Student: The target is a DUF559 domain-containing protein from Nitrobacteraceae.

Target sequence: MREAKEIETNRARRLRRNATDAETALWQKLRARALLGHKFVRQEPIGHYTVDFICRERRLIIEVDGGQHAASPRNEVRDQWLRDRNYRVLRFWNNDVLGNINGVLETIAVALGETPPHPDR

Starting nanobody sequence: QLQLVESGGGLVQAGGSLRLSCTASGFNFQAGWFRQGPGKEREFVASIILPAGITYYADSVKGRFTISRDNAKNTLYLQMNSLKSEDTAVYYCATSRPGEVGGFRESFYGYWGKGTRVTVSS

Co-folded model of the target and the binder:
Amino acid sequence: MREAKEIETNRARRLRRNATDAETALWQKLRARALLGHKFVRQEPIGHYTVDFICRERRLIIEVDGGQHAASPRNEVRDQWLRDRNYRVLRFWNNDVLGNINGVLETIAVALGETPPHPDR
Amino acid sequence: QLQLVESGGGLVQAGGSLRLSCTASGFNFQAGWFRQGPGKEREFVASIILPAGITYYADSVKGRFTISRDNAKNTLYLQMNSLKSEDTAVYYCATSRPGEVGGFRESFYGYWGKGTRVTVSS
Repeated sequence: MREAKEIETNRARRLRRNATDAETALWQKLRARALLGHKFVRQEPIGHYTVDFICRERRLIIEVDGGQHAASPRNEVRDQWLRDRNYRVLRFWNNDVLGNINGVLETIAVALGETPPHPDR
Repeated sequence: QLQLVESGGGLVQAGGSLRLSCTASGFNFQAGWFRQGPGKEREFVASIILPAGITYYADSVKGRFTISRDNAKNTLYLQMNSLKSEDTAVYYCATSRPGEVGGFRESFYGYWGKGTRVTVSS
């Protein structure tokens, strides 16, 4: 358990460095309710996972992914686990965040306007 | 439910070009193309995220294929240039589940067409 957590921590640290500029750029646009007045929280724990950004009110999770081929089966399980709990996941590659931040924000803004899945609706 | 219909497949010589079309009753945020070659698993080809037009391509097709979309016609296109025999496959049009974007991951695509066959001869 402790050794596995140390390996995961070192891997997470490396992956986070590779995406640090993209995450920072996106956070500067989301923080302080800057996008349509919605509150985003960075690096938020959900279950045993940590998500890059979440607007809890709209149940919207934003993930910035390093390298376009770095996806793993763990990410597929994680995304399905979140979806099973009525979260929506928007996943963008770091190069798209850095190279087209306005397009990323437009996509997020449209998603914020949609009604999130809710059992009582 | 969404209905997606691909067209434009056929036989083409290596080095040639072909344009695939996908007409849908509607597309969600992410729309894209996958393909399945003989004896292979289905693989991602290209996707486009709306409204912004952010595009993704598999490395094997970068520079040769272009994905685009005509919102007024609810039509998705794949322009395929410099075709190779390795591009021989059944090509599938797909769109994401509502409110989701997931790049090349099949698990984010909830609606699929039946496919159109592309054969590239030497």

All structures and binding effects discussed here are predicted, not measured. What does Y56L do in the first trial?

Tutor: It is expected to reduce affinity. The binder's Y56 rests against target W93 and D96 and hydrogen-bonds to D96. Leucine lacks both the ring and the hydroxyl, which may explain the loss, but the variant has no reliable pose. The starting sequence remains the working design.

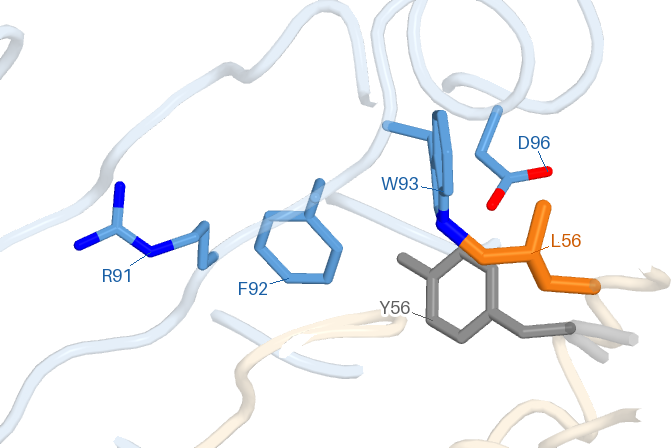
Y56L near target W93 and D96, with the old side chain in gray, the new one in orange and target residues in blue. Each close-up shows one of several predicted models, with close polar atoms joined by dashes; only those that persist from model to model count as bonds in the text.

Student: What about E100R?

Tutor: That swap is computed to be strongly unfavorable. Binder E100 forms a salt bridge with R83 on a target helix. The arginine cannot be placed with confidence, but it probably turns that attraction into repulsion.

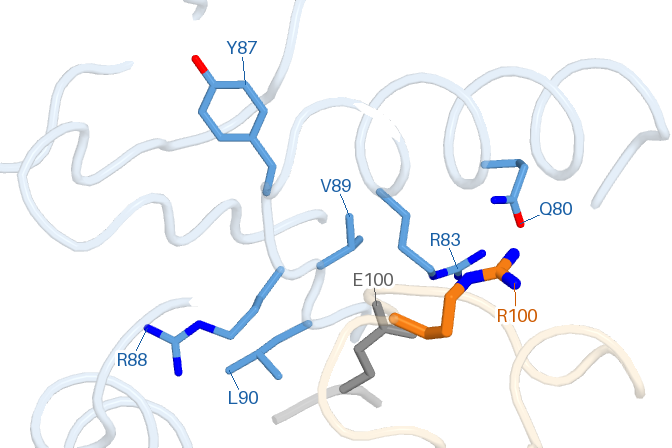
E100R overlaid on the earlier design's pose, near target R83 and R88.

Student: How does F29I+S107K fare?

Tutor: The pair is expected to reduce affinity. Binder F29 lies against target V110, A111 and E114, while binder S107 hydrogen-bonds to target E76. Lysine might seem a natural partner for that glutamate, but the new contacts are uncertain, and neither swap can be blamed alone.

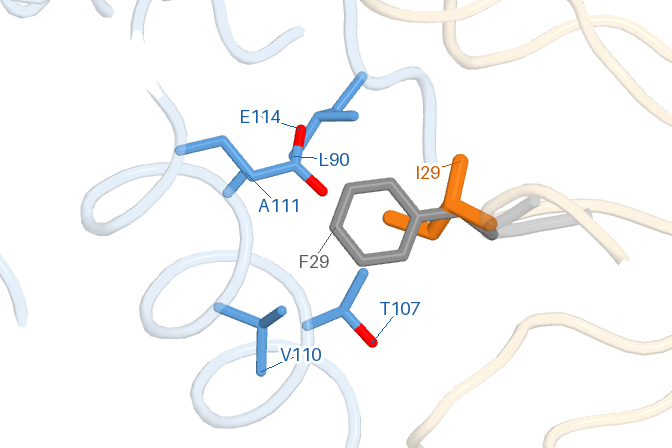
F29I overlaid on the earlier design's pose, near target V110, A111 and E114.

Student: And V101I?

Tutor: It is computed to be roughly neutral, so valine stays. Either residue forms backbone hydrogen bonds with V89 and R91 on a target strand and touches L90. Isoleucine also reaches target F92 without evident benefit, suggesting that the shared backbone pairing matters more than extra bulk.

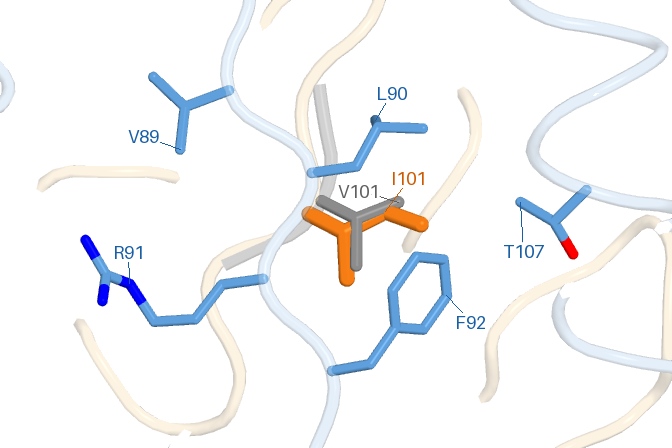
V101I beside target V89, L90, R91 and F92.

Student: What happens with F29Y?

Tutor: This swap is computed to be unfavorable. It adds a hydroxyl to the ring that meets target V110 and A111. A polar group may be costly to bury against those nonpolar helix residues, though there is no dependable pose to confirm this.

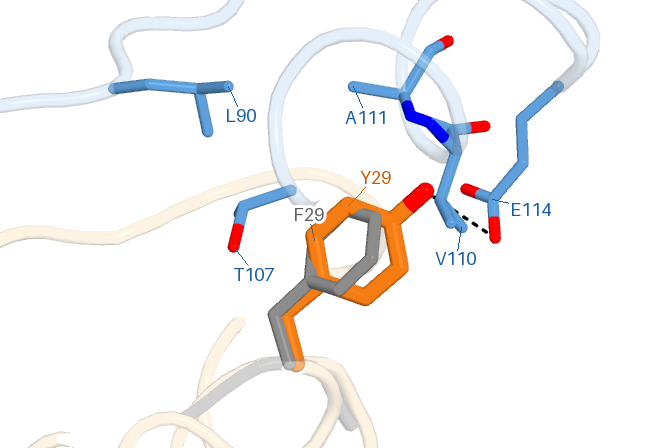
F29Y near target V110, A111 and E114.

Student: What does I54R do?

Tutor: It is expected to reduce affinity sharply. Binder I54 nestles against target D96, G103 and V104. Where arginine would sit is unresolved, but a long, charged side chain plausibly suits this spot poorly, even with an aspartate nearby.

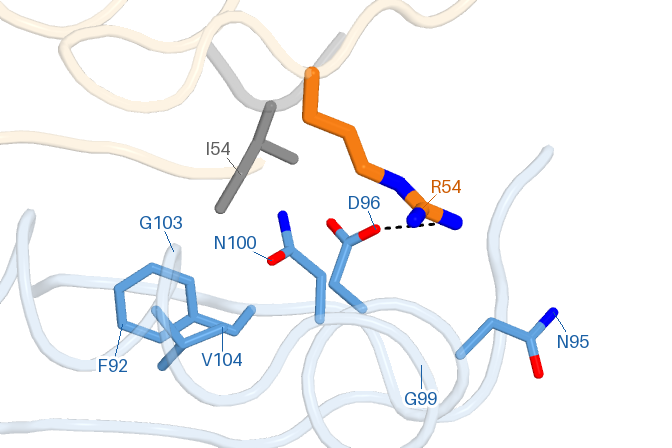
I54R near target D96, G103 and V104.

Student: How about P51V+F104D?

Tutor: Together they are expected to enhance affinity greatly, and both enter the working design. Binder V51 touches target E106 and V110, as proline did. Binder D104 keeps the phenylalanine's contact with target W93 but loses A71. Elsewhere, binder I49 now meets target F92 and T107, and binder F108 reaches target R91, while binder Y56 stops packing against D96.

Replacing a rigid proline or removing a bulky ring may let the binder settle differently, but this trial cannot separate the two effects.

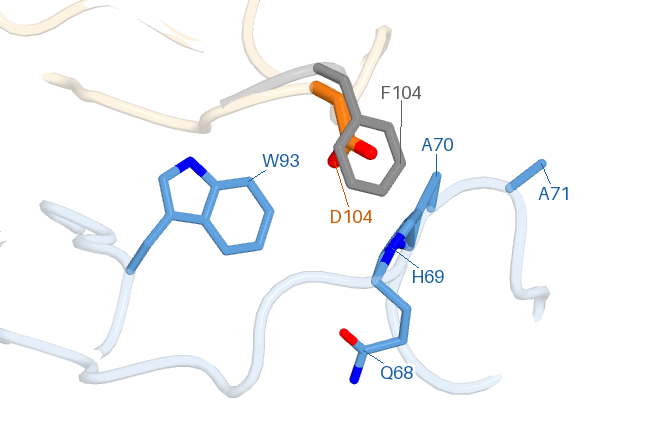
F104D near target A70, A71 and W93.

Student: What does E100L do from there?

Tutor: It is computed to be highly unfavorable. In the working design, E100 pairs with target R83 and leans against R88. Leucine has no charge to offer these arginines, which is the likely problem, although its own placement is uncertain.

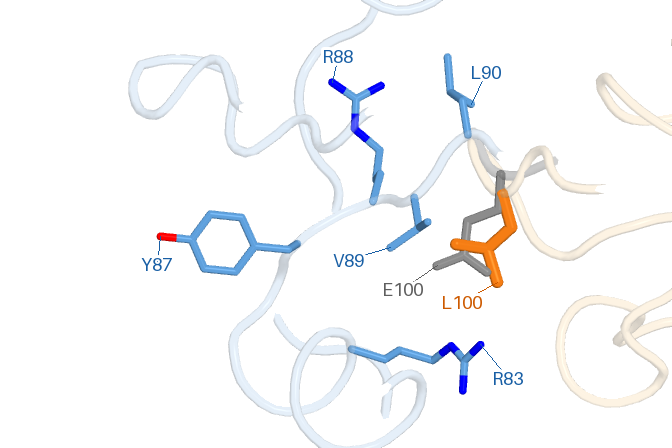
E100L overlaid on the earlier design's pose, near target R83 and R88.

Student: And I54L+E100R?

Tutor: This combination is expected to reduce affinity substantially, and it yields no trustworthy pose. Leucine reshapes the side chain facing target D96, G103 and V104, while arginine removes the salt bridge to R83. E100R was very costly alone and could account for the result, so we learn little about I54L.

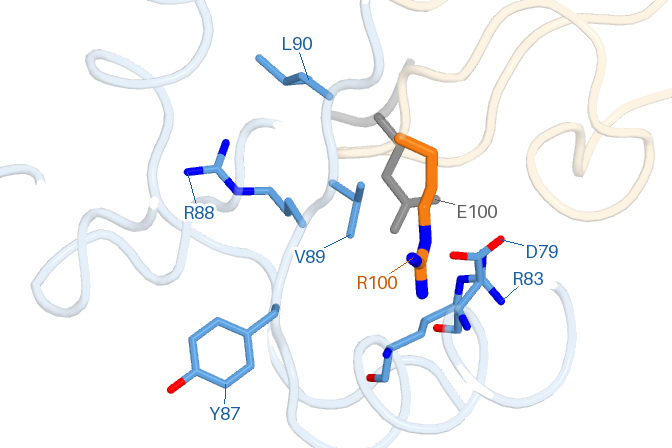
E100R overlaid on the earlier design's pose, near target D79, R83 and R88.

Student: What comes of A52V+Y56L?

Tutor: The pair is computed to be unfavorable. Binder V52 keeps alanine's contact with target G103 and adds E106, and binder L56 still touches W93. However, binder I49, V51 and I54 lose their contacts with target T107, V110 and V104, respectively. Extra bulk at 52 might nudge the binder off that helix, but Y56L carried a penalty alone earlier, so either swap could contribute.

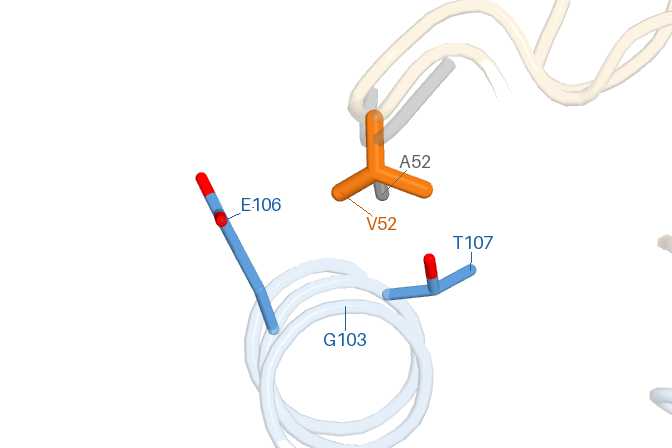
A52V beside target G103, E106 and T107.

Student: How does E100M compare with the working design?

Tutor: Methionine is expected to reduce affinity by a wide margin. It is flexible like glutamate but cannot form the salt bridge to target R83. No convincing pose emerges, yet the result suggests that reach cannot substitute for charge.

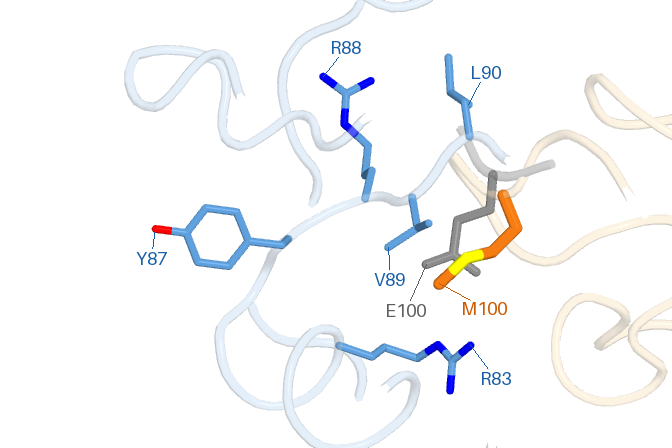
E100M overlaid on the earlier design's pose, near target R83 and R88.

Student: What is the effect of R105G?

Tutor: It is computed to be unfavorable. Binder R105 forms salt bridges with D65 on a target strand and D79 on a helix, and lies against N75 and R91. Glycine only grazes target A70 and A71. Binder D104 gains a hydrogen bond to the A70 backbone, while binder F108 loses R91. The arginine's salt bridges and packing apparently outweigh any repulsion from the positive R91.

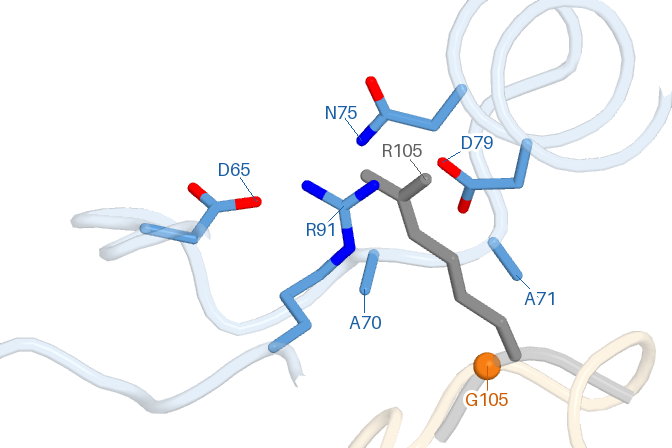
R105G among target D65, N75, D79 and R91.

Student: And F29L?

Tutor: Leucine is computed to be favorable and joins the working design. It keeps the contact with target V110 while giving up A111 and E114. The backbone of binder G99 now hydrogen-bonds to E114, on a target loop. Binder Y56 packs against D96 again, though binder I54 loses V104. Perhaps a smaller nonpolar side chain covers V110 adequately while leaving E114 room for another partner.

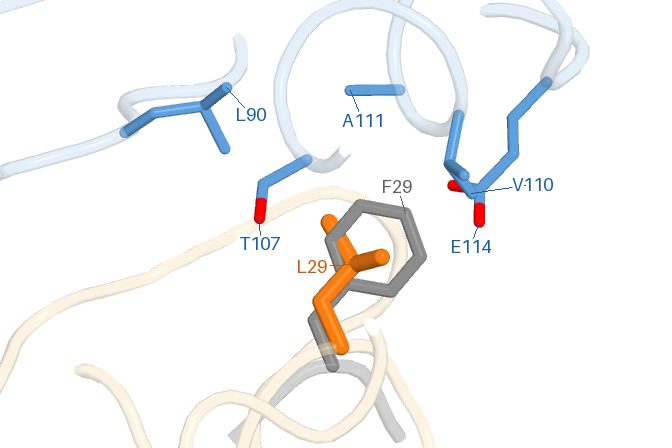
F29L near target V110, A111 and E114.

Student: What about Y56G+V101E?

Tutor: These swaps are expected to reduce affinity severely. Glycine removes the side chain that meets target W93 and D96. Glutamate brings a charge to the strand-pairing position beside the target's nonpolar L90. Either could be harmful, but they come together and the bound arrangement is unclear.

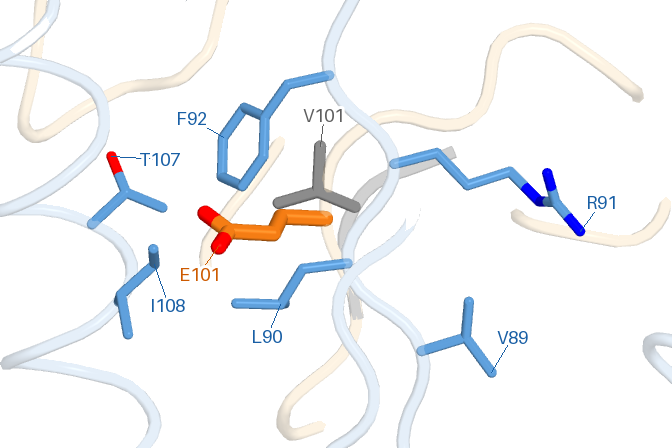
V101E overlaid on the earlier design's pose, beside target V89, L90 and R91.

Student: How does E100D turn out?

Tutor: It is computed to be strongly unfavorable, despite keeping the charge. Aspartate hydrogen-bonds to the backbone of target V89 instead of engaging R83 and R88. Binder R97 also loses its packing against R83, and binder R105 loses its salt bridge to D65, although binder L29 gains A111. Being one carbon shorter, aspartate probably cannot reach R83 properly.

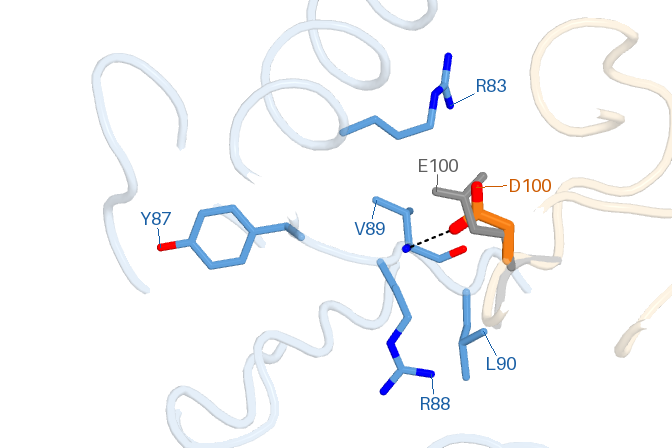
E100D near target R83, R88 and V89.

Student: What does L29H do?

Tutor: It is expected to reduce affinity, so leucine stays. Histidine keeps target V110, adds A111 and E114, and hydrogen-bonds to E114. Meanwhile, binder G99 loses its bond to E114, binder V51 trades V110 for T107, and binder E100 loses R88. Histidine may compete with G99 for the same partner, gaining local contacts at the wider interface's expense.

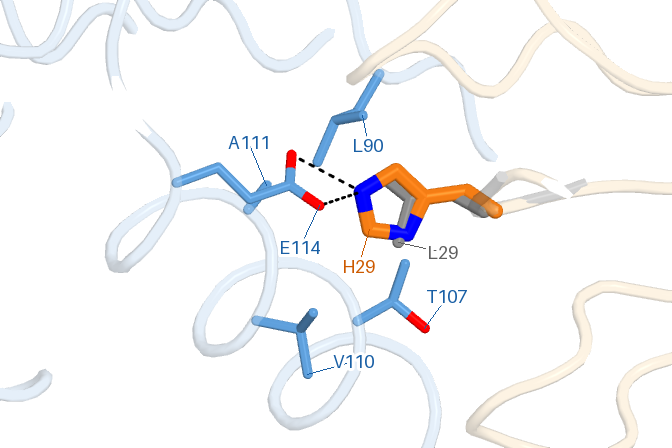
L29H near target V110, A111 and E114.

Student: Which design is best overall?

Tutor: The one carrying F29L+P51V+F104D, a combination expected to enhance affinity greatly over the start.

Its sequence is: QLQLVESGGGLVQAGGSLRLSCTASGFNLQAGWFRQGPGKEREFVASIILVAGITYYADSVKGRFTISRDNAKNTLYLQMNSLKSEDTAVYYCATSRPGEVGGDRESFYGYWGKGTRVTVSS

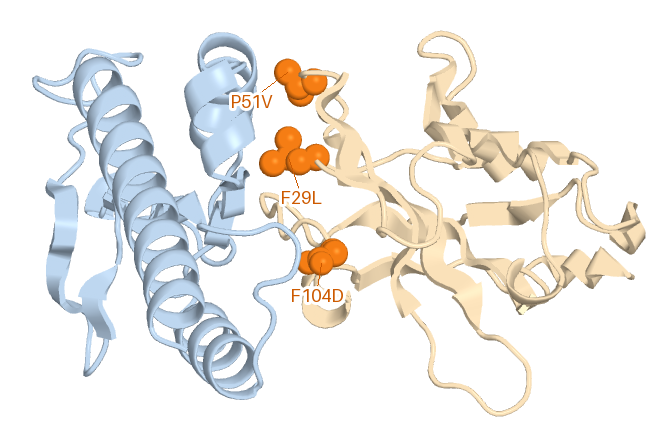
The whole final complex, with the target pale blue, the binder pale orange and the side chains changed by F29L+P51V+F104D as orange spheres.

Student: So what does this target want from a binder?

Tutor: The predictions favor backbone pairing with the target's V89 to R91 strand, supported by well-placed charges. Binder position 101 provides that pairing with either valine or isoleucine. Position 100 appears to need both the charge and the length of glutamate to meet target R83, while arginine at 105 suits target D65 and D79.

Along the target helix from G103 to A111, they favor nonpolar side chains of modest size: binder L29, I49, V51 and A52. Binder I54 and Y56 cover target D96, with the tyrosine also meeting W93. V51 and D104 are supported only as a pair, so keep them together.

The predictions argue against arginine, leucine, methionine or even aspartate at 100, and against polar rings at 29, arginine at 54, leucine at 56 and glycine at 105. They favor side chains that fit with the rest of the interface over those that merely touch more of the target.